The binder covered a largely helical face of a cytochrome c oxidase subunit from green plants (Viridiplantae), a surface rich in acidic and basic side chains. The binder was an antibody Fv, with residues numbered sequentially along each chain rather than by an antibody scheme. All structures and binding outcomes here were computed from modelled complexes, and none was measured.

Target sequence: MVDLETAPADMRFPFTNQTRHCYARYLEHIRCIQEKGENAPECEKFARYYRSICPSEWIERWDDQRKHGTFPGPI

Starting design: VH: QVQLQQSGPDVVRPGVSVKISCKGSGYTFTDRKMHWVKQSHAKSLEWIGVISPRSGKTKYNQKFKGKAAITVDKSSSTAYLELARLTSEDSAIYYCASESLLFVIEYWGQGTSVTVSS VL: DIVLTQSPATLSVTPGDSVSLSCRASQTVNHKLHWYQQKSHESPRLLIKYASTLQSGIPSRFSGSGSGTDFTLSINSVETEDFGMYFCQQNYSYPYTFGAGTKLELK

Predicted structure:
């Protein structure tokens, strides 16, 4: 069972609709800033999306995993 | 545009503590980690540590554990560096610096000079 | 801790010269090596991120290369505004570390 207060280890198979929704919004933002640059104004809307629905602990874990190259998603 | 405004210089006696503030503006404060960096007279730069304003979690350079304490106040978009039991070796310029969304230290405050004199 | 060794310590040049500054890491940092410029009485300024990506607003005469342990910052046709200190910095592992810097000065 995935604890809603912690990020799943493998986001390819989320256990809840909330987890899947949050993960998708997080990925949309990351893809946008990678393609268009982190200063691109069109990427700000994606940041607002995931801020409103993702627990802080999930964002922190995923950011740390991306920084260290251990993120389980397609990015 | 991102701006980091630090508190003014301090001249203090040995053995006291100081608390330096760093107010961020022009961005969502909780989106970017805040770093603190020391620059001594030899111009060497030393990383003190980092805080996530979103969670309050910190990571410190071991050299500064017991010397430095990093905190945030999300409601005022302000990070703080507290330096304890100051000695002359703590005399330096202290910078706050915000991390980019791609994890690079990008924007720097103007620096706060701390001078420890007897 | 990852040690970053910069060379030379001082580089004296005439405007118009092209120069290269070296940064060597004691162990691999992959591409997580960044370059900063610091002019007298100013805060550091990000020039190059991830070894070779030019920061927005930085003149194209600056470029970076390298990976792993051996990195170079190049300045093509130095201008008078370029004099100052140059630092490399790694964010591959904690604690983050800086090189001791290279001073670029007028000959």
């Amino acid at each position: 069972m995935v604890d809603l207060e912690t990020a799943p280890a493998d986001m390819r198979f989320p256990f809840t609709n909330q987890t899947r929704h949050c993960y998708a919004r997080y990925l949309e933002h990351i893809r946008c800033i990678q393609e268009k640059g982190e200063n691109a104004p069109e990427c700000e809307k994606f940041a607002r999306y995931y801020r409103s629905i993702c627990p802080s602990e999930w964002i922190e874990r995923w950011d740390d995993q991306r920084k260290h190259g251990t993120f389980p998603g397609p990015i | 545009q991102v701006q980091l405004q630090q508190s003014g210089p301090d001249v203090v006696r040995p053995g006291v503590s100081v608390k330096i503030s760093c107010k961020g503006s022009g961005y969502t404060f909780t989106d970017r980690k805040m770093h603190w960096v020391k620059q001594s007279h030899a111009k060497s730069l030393e990383w003190i540590g980092v805080i996530s304003p979103r969670s309050g979690k910190t990571k410190y350079n071991q050299k500064f554990k017991g010397k430095a304490a990093i905190t945030v106040d999300k409601s005022s978009s302000t990070a703080y560096l507290e330096l304890a039991r100051l000695t002359s070796e703590d005399s330096a310029i202290y910078y706050c610096a915000s991390e980019s969304l791609l994890f690079v230290i990008e924007y720097w405050g103007q620096g706060t000079s701390v001078t420890v004199s007897s | 801790d990852i040690v970053l060794t910069q060379s030379p310590a001082t580089l004296s040049v005439t405007p118009g010269d092209s120069v290269s500054l070296s940064c060597r890491a004691s162990q691999t940092v992959n591409h997580k090596l960044h370059w900063y410029q610091q002019k007298s009485h100013e805060s550091p300024r990000l020039l190059i991120k991830y070894a070779s990506t030019l920061q927005s607003g930085i003149p194209s005469r600056f470029s970076g290369s390298g990976s792993g342990t051996d990195f170079t910052l190049s300045i093509n046709s130095v201008e008078t505004e370029d004099f100052g200190m140059y630092f490399c910095q790694q964010n591959y592992s904690y604690p983050y570390t800086f090189g001791a810097g290279t001073k670029l000065e007028l000959k």

At the start, heavy-chain CDR-H1 met target Arg51, CDR-H2 lay against target Ser56, Ile59 and Glu60, and CDR-H3 spanned target Glu38, Asp63, Arg66 and Lys67. The light chain also reached target Lys67. Each round was compared with the template, meaning the best design up to that point.

## Round 1: heavy-chain Phe103Trp

Grafting heavy-chain Phe103Trp onto the template loosened its predicted grip on the target. The phenyl ring had rested against target Asp63, Arg66 and Lys67, whereas the variant could not be placed reliably. The larger indole may have been too bulky for that space. The template kept phenylalanine.

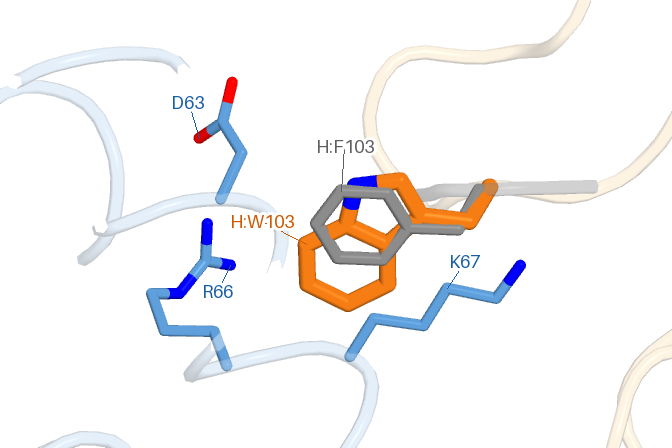
Heavy-chain Phe103Trp beside target Asp63, Arg66 and Lys67, with the old side chain in gray, the new one in orange and target residues in blue. Only one of the repeated predictions is pictured each time, with dashes for its possible hydrogen bonds; the text goes by what most predictions agree on, which may be fewer bonds.

## Round 2: heavy-chain Leu102Tyr

The heavy-chain Leu102Tyr variant came out about level in predicted affinity. Leucine had lain against target Glu38 and hydrogen-bonded to it through its own backbone. Tyrosine kept the packing but bonded to the backbone of target Ile33 instead. Contacts gained elsewhere, including a salt bridge from heavy-chain Arg32 to target Glu38, brought no net benefit, and the mutation was dropped.

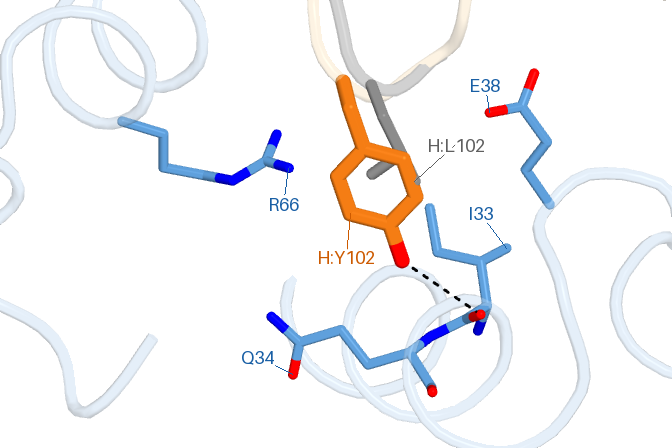
Heavy-chain Leu102Tyr with target Ile33, Gln34, Glu38 and Arg66.

## Round 3: heavy-chain Ser55Arg + light-chain Tyr96Gln

With heavy-chain Ser55Arg + light-chain Tyr96Gln on the binder, modelled binding went down. The serine had hydrogen-bonded to and touched target Glu60, and the tyrosine had done the same with target Lys67. The variant had no dependable pose and was discarded. Arginine may have crowded a close contact, or glutamine may have missed the ring's packing; the two effects could not be separated.

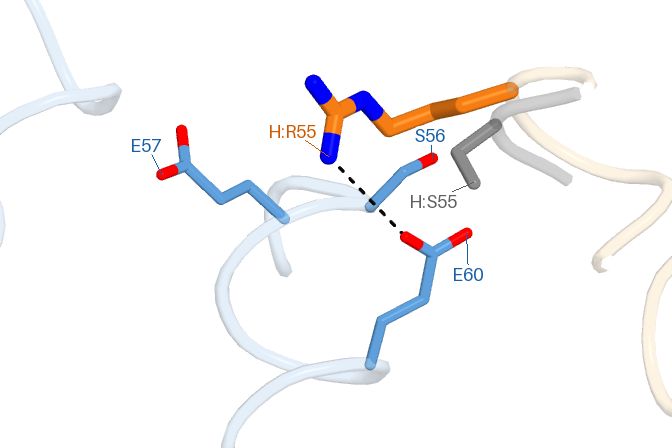
Heavy-chain Ser55Arg with target Ser56, Glu57 and Glu60.

## Round 4: light-chain His31Lys

Given light-chain His31Lys, the variant was expected to bind about as well as the template. Neither side chain at this CDR-L1 position engaged the target steadily. Around target Glu38, heavy-chain Ser100 gained a hydrogen bond and light-chain Lys49 a salt bridge, while heavy-chain Leu101 lost its packing. The template stayed as it was.

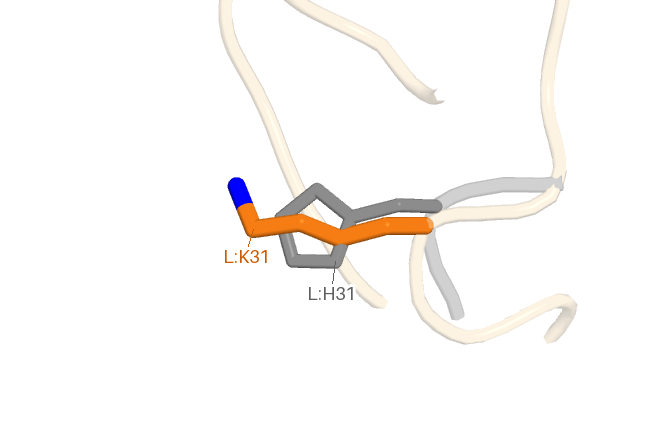
Light-chain His31Lys, with no target residue near enough to draw.

## Round 5: light-chain Tyr92Thr

Introducing light-chain Tyr92Thr left the predicted grip essentially unchanged. Both residues only grazed target His68, which suggested that the aromatic ring at this CDR-L3 position contributed little. The mutation was not adopted.

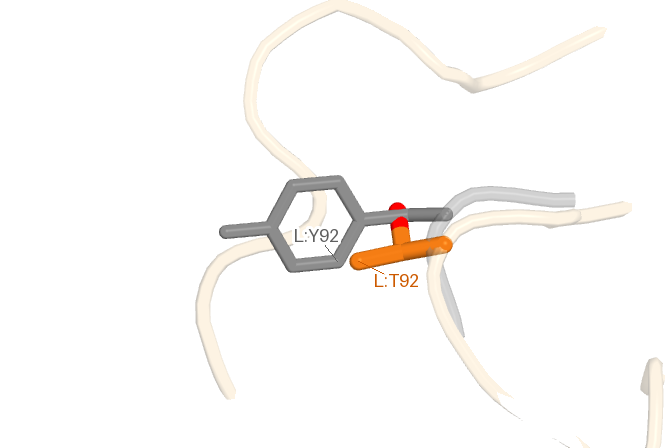
Light-chain Tyr92Thr, with no target residue within drawing range.

## Round 6: heavy-chain Leu102Phe

Heavy-chain Leu102Phe produced a gain in predicted affinity. Phenylalanine gave up leucine's backbone hydrogen bond to target Glu38 but spread across target Ile33, Gln34 and Glu38. Neighbouring heavy-chain Leu101 also reached target Ile33 and made a backbone hydrogen bond to target Arg66.

A broad nonpolar ring probably covered this patch better than leucine. Tyrosine had brought no gain, perhaps because accommodating its hydroxyl held the ring differently. The variant became the template.

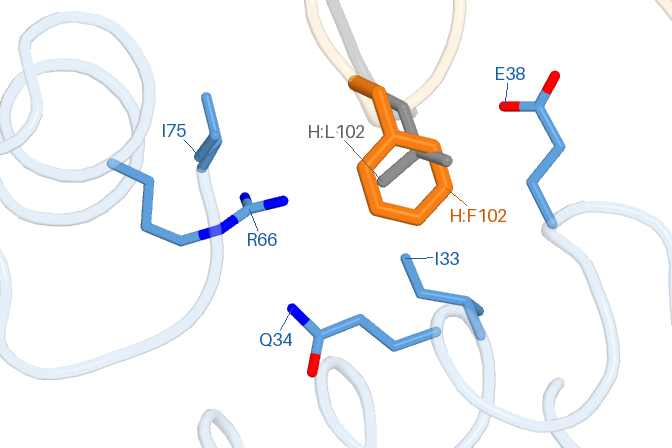
Heavy-chain Leu102Phe with target Ile33, Gln34, Glu38, Arg66 and Ile75.

## Round 7: light-chain Asn91Asp

With light-chain Asn91Asp, computed binding rose above the template's. Asparagine had made a backbone hydrogen bond to target Lys67, while aspartate had no lasting target contact. Heavy-chain Leu101 also lost its bond to target Arg66. However, salt bridges appeared from heavy-chain Arg32 to target Glu38, heavy-chain Lys33 to target Asp64, and heavy-chain Glu99 to target Lys67.

The benefit therefore seemed indirect, possibly because extra negative charge near target Lys67 helped the surrounding charged groups pair up. The mutation was carried forward.

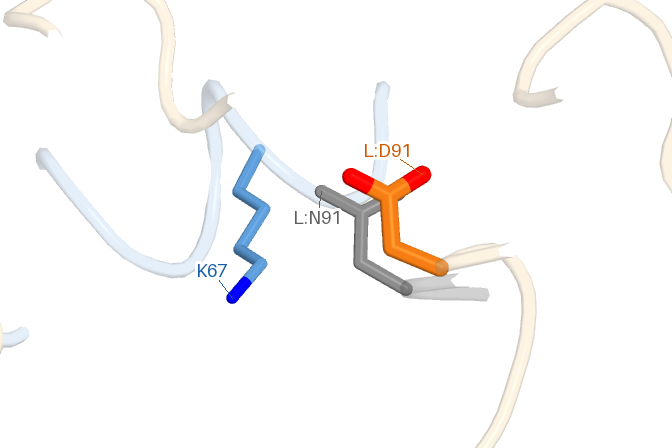
Light-chain Asn91Asp with target Lys67.

## Round 8: heavy-chain Phe103Trp

Given heavy-chain Phe103Trp, the updated template was expected to bind far more weakly. Phenylalanine had still been seated on target Asp63, Arg66 and Lys67, and tryptophan again left the complex without a trustworthy pose. The changes nearby had apparently made no room for it, and it was rejected.

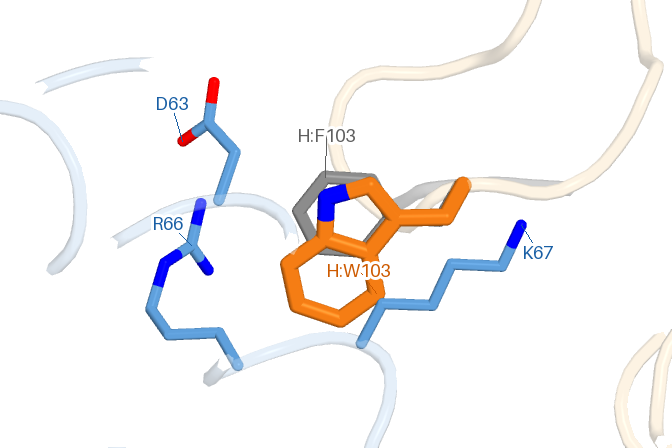
Heavy-chain Phe103Trp with target Asp63, Arg66 and Lys67.

## Round 9: heavy-chain Val104Pro + Glu106Ala

Grafting heavy-chain Val104Pro + Glu106Ala onto the template tightened its predicted grip. The glutamate had sat near the like charge of target Glu38, and alanine removed that pairing without making a contact itself. Neither valine nor proline held onto the target. New hydrogen bonds joined heavy-chain Thr28 to target Glu44, heavy-chain Arg32 to target Asn39, and heavy-chain Ser100 to target Glu38.

Relief of repulsion was a plausible cause, as was stiffening of CDR-H3 by proline, but neither mutation was tested alone. Both entered the template.

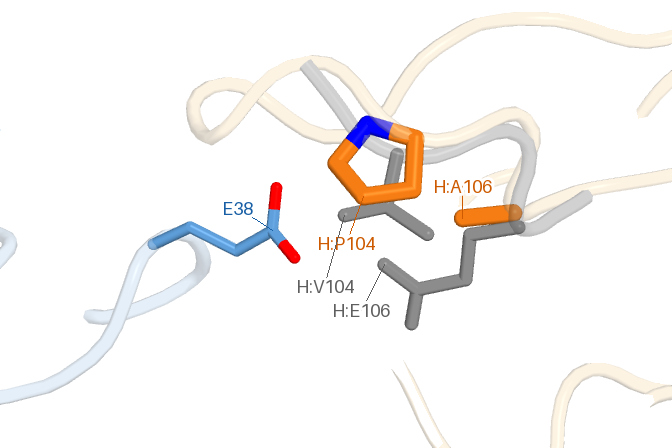
Heavy-chain Val104Pro + Glu106Ala with target Glu38.

## Round 10: light-chain Lys32His

Light-chain Lys32His gave roughly the same predicted affinity as the template. Lysine had hydrogen-bonded to the backbone of target Lys67, and histidine leaned against that residue instead. The contacts seemed to be of similar worth, and lysine stayed.

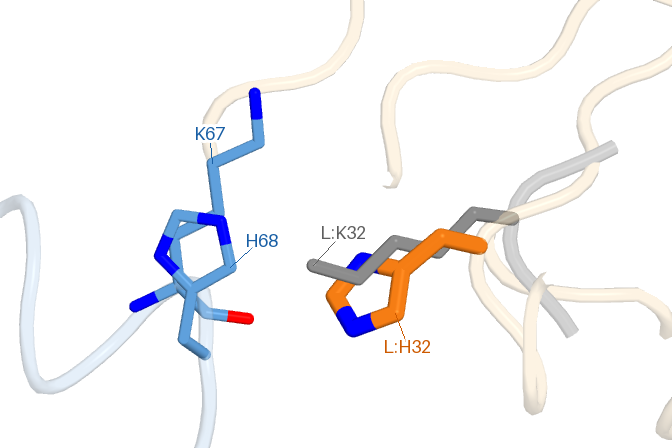
Light-chain Lys32His with target Lys67 and His68.

## Round 11: heavy-chain Leu101Ile

With heavy-chain Leu101Ile on the binder, modelled binding fell. Both isomers touched target Ile33 and Glu38 and made a backbone hydrogen bond to the glutamate, so the contacts did not explain the loss. Isoleucine branches closer to the backbone, which might have strained the loop. Leucine was retained.

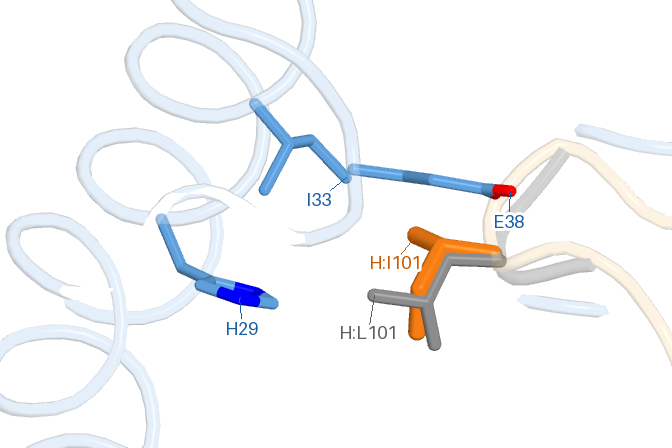
Heavy-chain Leu101Ile with target His29, Ile33 and Glu38.

## Round 12: heavy-chain Phe103Lys + light-chain Lys32Asp

The variant carrying heavy-chain Phe103Lys + light-chain Lys32Asp was expected to fall far short of the template. The mutations removed the ring lying on target Asp63, Arg66 and Lys67 and the amine bonded to the target Lys67 backbone. No reliable pose remained. The new lysine may have been repelled by the basic target residues, and aspartate could not donate the old hydrogen bond, but the blame could not be divided. Neither was kept.

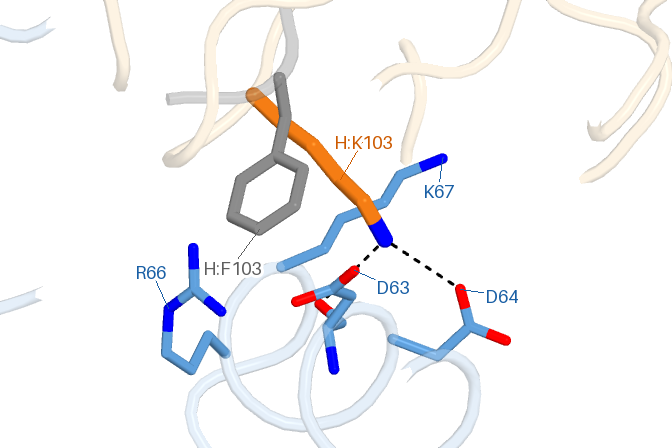
Heavy-chain Phe103Lys with target Asp63, Asp64, Arg66 and Lys67.

## Round 13: heavy-chain Thr28Gln

Placing heavy-chain Thr28Gln in the template left its predicted grip much the same. Threonine had hydrogen-bonded to target Glu44 and Arg51 and rested on the arginine. Glutamine kept only the packing, suggesting that these probably exposed hydrogen bonds added little. Threonine remained.

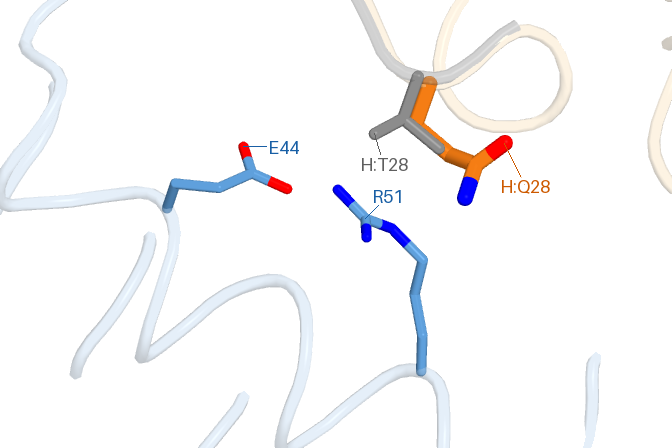
Heavy-chain Thr28Gln with target Glu44 and Arg51.

## Round 14: heavy-chain Phe103Trp

Heavy-chain Phe103Trp caused a large loss of predicted affinity. This time a pose was available: tryptophan lay on target Arg66 and Lys67 but lacked phenylalanine's contact with target Asp63. Heavy-chain Phe102 also came off target Glu38, and heavy-chain Ser55 lost its hydrogen bond to target Glu60. This fitted the idea that an oversized ring disturbed the wider interface. The template was unchanged.

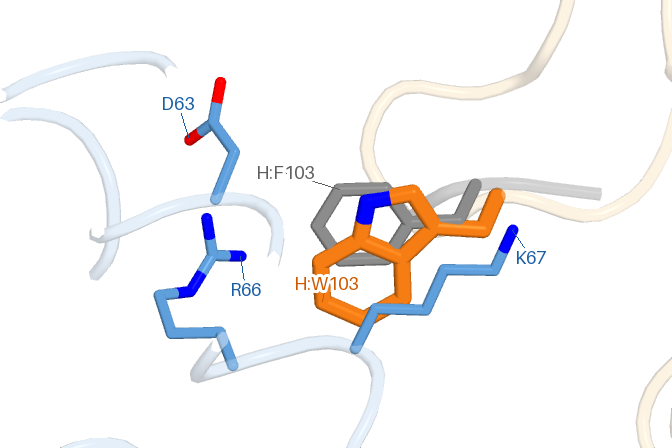
Heavy-chain Phe103Trp with target Asp63, Arg66 and Lys67.

## Round 15: heavy-chain Phe102Leu + Tyr107Arg

With heavy-chain Phe102Leu + Tyr107Arg, computed binding dropped. Leucine touched only target Ile33, giving up the ring's coverage of target Gln34 and Glu38. In the template, tyrosine had lain on target Glu38 and hydrogen-bonded to it and to target Asn39; arginine found no stable partner despite its complementary charge. The hydrogen bonds gained in round 9 also disappeared.

Leucine's disadvantage agreed with round 6, while the arginine's share of the loss was unknown. The pair was discarded.

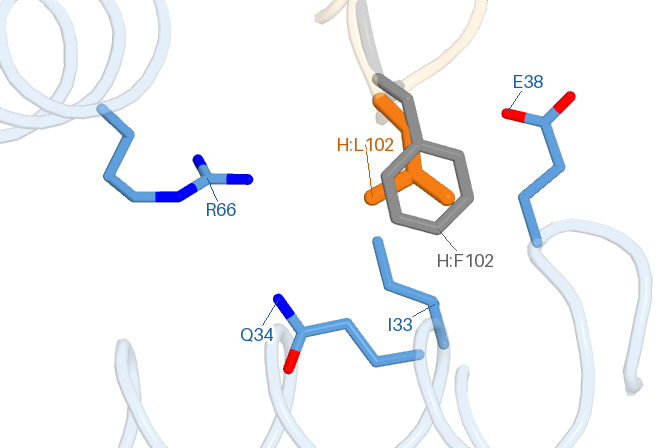
Heavy-chain Phe102Leu with target Ile33, Gln34, Glu38 and Arg66.

## Round 16: heavy-chain Leu101Arg

Given heavy-chain Leu101Arg, the variant was expected to roughly equal the template. Arginine kept the contact with target Ile33 and the backbone bond to target Glu38, but no longer packed against the glutamate. It added a salt bridge to target Asp63, a hydrogen bond to target Tyr50 and a backbone bond to target Arg66. Its charge also sat close to that of target Arg66, which may have cancelled the gains. Leucine stayed.

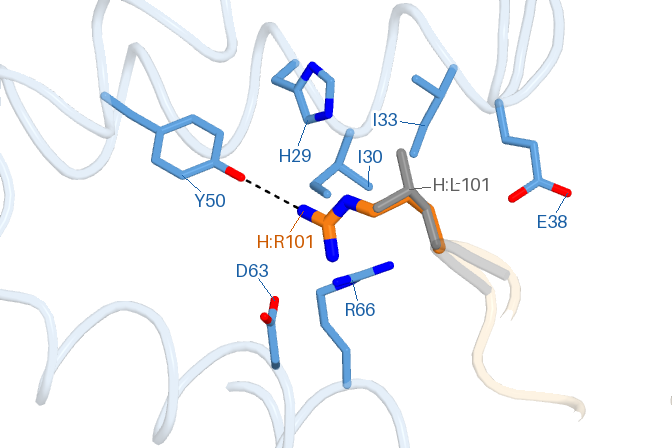
Heavy-chain Leu101Arg with target His29, Ile30, Ile33, Glu38, Tyr50, Asp63 and Arg66.

## Round 17: heavy-chain Phe103Glu

Grafting heavy-chain Phe103Glu onto the template greatly loosened its predicted grip, and the variant could not be positioned with confidence. Glutamate might have paired with target Arg66 or Lys67, but it removed the flat nonpolar surface and put an acid near target Asp63. The site appeared to need phenylalanine's shape more than an opposite charge. The mutation was rejected.

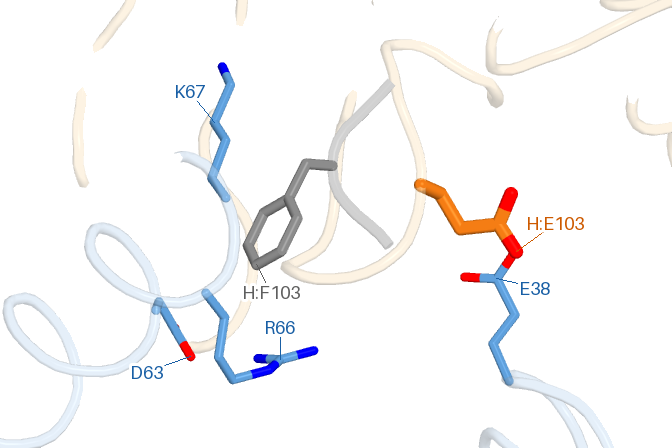
Heavy-chain Phe103Glu, laid onto the template's pose, with target Glu38, Asp63, Arg66 and Lys67.

## Round 18: heavy-chain Thr30Ile

Heavy-chain Thr30Ile raised the predicted affinity. Threonine at this CDR-H1 position had only brushed target Arg51, whereas isoleucine packed against it. The larger nonpolar side chain probably covered the arginine's aliphatic stem, complementing the salt bridge from heavy-chain Asp31. The mutation was kept.

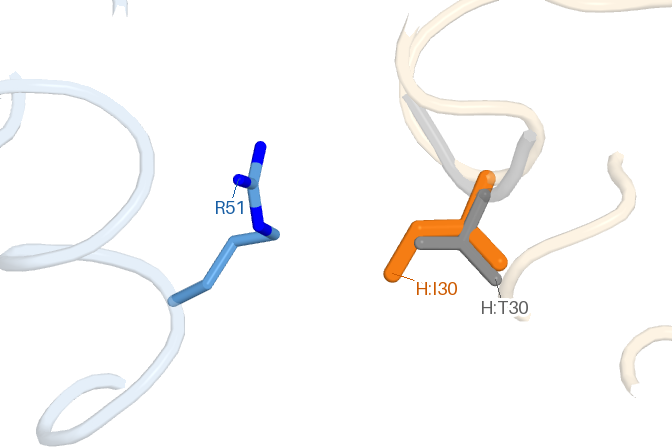
Heavy-chain Thr30Ile with target Arg51.

## The resulting design

The best design combined heavy-chain Thr30Ile + Leu102Phe + Val104Pro + Glu106Ala with light-chain Asn91Asp. It was predicted to bind far better than the starting design, with a confidently modelled interface.

Final design: VH: QVQLQQSGPDVVRPGVSVKISCKGSGYTFIDRKMHWVKQSHAKSLEWIGVISPRSGKTKYNQKFKGKAAITVDKSSSTAYLELARLTSEDSAIYYCASESLFFPIAYWGQGTSVTVSS VL: DIVLTQSPATLSVTPGDSVSLSCRASQTVNHKLHWYQQKSHESPRLLIKYASTLQSGIPSRFSGSGSGTDFTLSINSVETEDFGMYFCQQDYSYPYTFGAGTKLELK

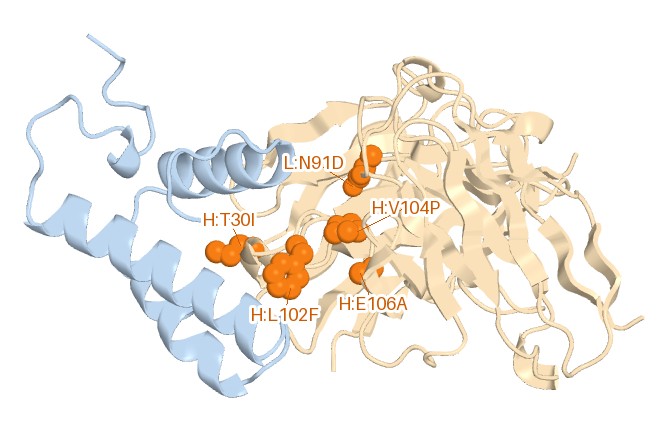
The whole final complex, with the target in pale blue, the binder in pale orange and side chains that differ from the start as orange spheres.

## What the target wants from a binder

The predictions favored well-fitted nonpolar side chains on this charged surface. Heavy-chain Phe103, against target Asp63, Arg66 and Lys67, outperformed every replacement tried. Heavy-chain position 102 did best with phenylalanine over target Ile33, Gln34 and Glu38, and heavy-chain position 30 with isoleucine on target Arg51. Heavy-chain position 101 accepted leucine or arginine.

Polar partners surrounded this packing in the favored model. Heavy-chain Arg32, Ser100 and Tyr107 engaged target Glu38, heavy-chain Ser52 and Ser55 held target Glu60, and heavy-chain Asp31 and Lys33 paired with target Arg51 and Asp64, respectively. Target Lys67 was met by heavy-chain Glu99 and light-chain Lys32 and Tyr96. Most of these were not tested individually. The predictions also favored aspartate at light-chain position 91 and, as a pair, heavy-chain Pro104 and Ala106, which removed an acid from beside target Glu38.

Heavy-chain position 28 and light-chain positions 31, 32 and 92 each tolerated the single substitution tried. The predictions argued against a larger ring or a charge at heavy-chain position 103, against isoleucine at heavy-chain position 101, and against assuming that an opposite charge or extra polar contacts would by themselves strengthen binding.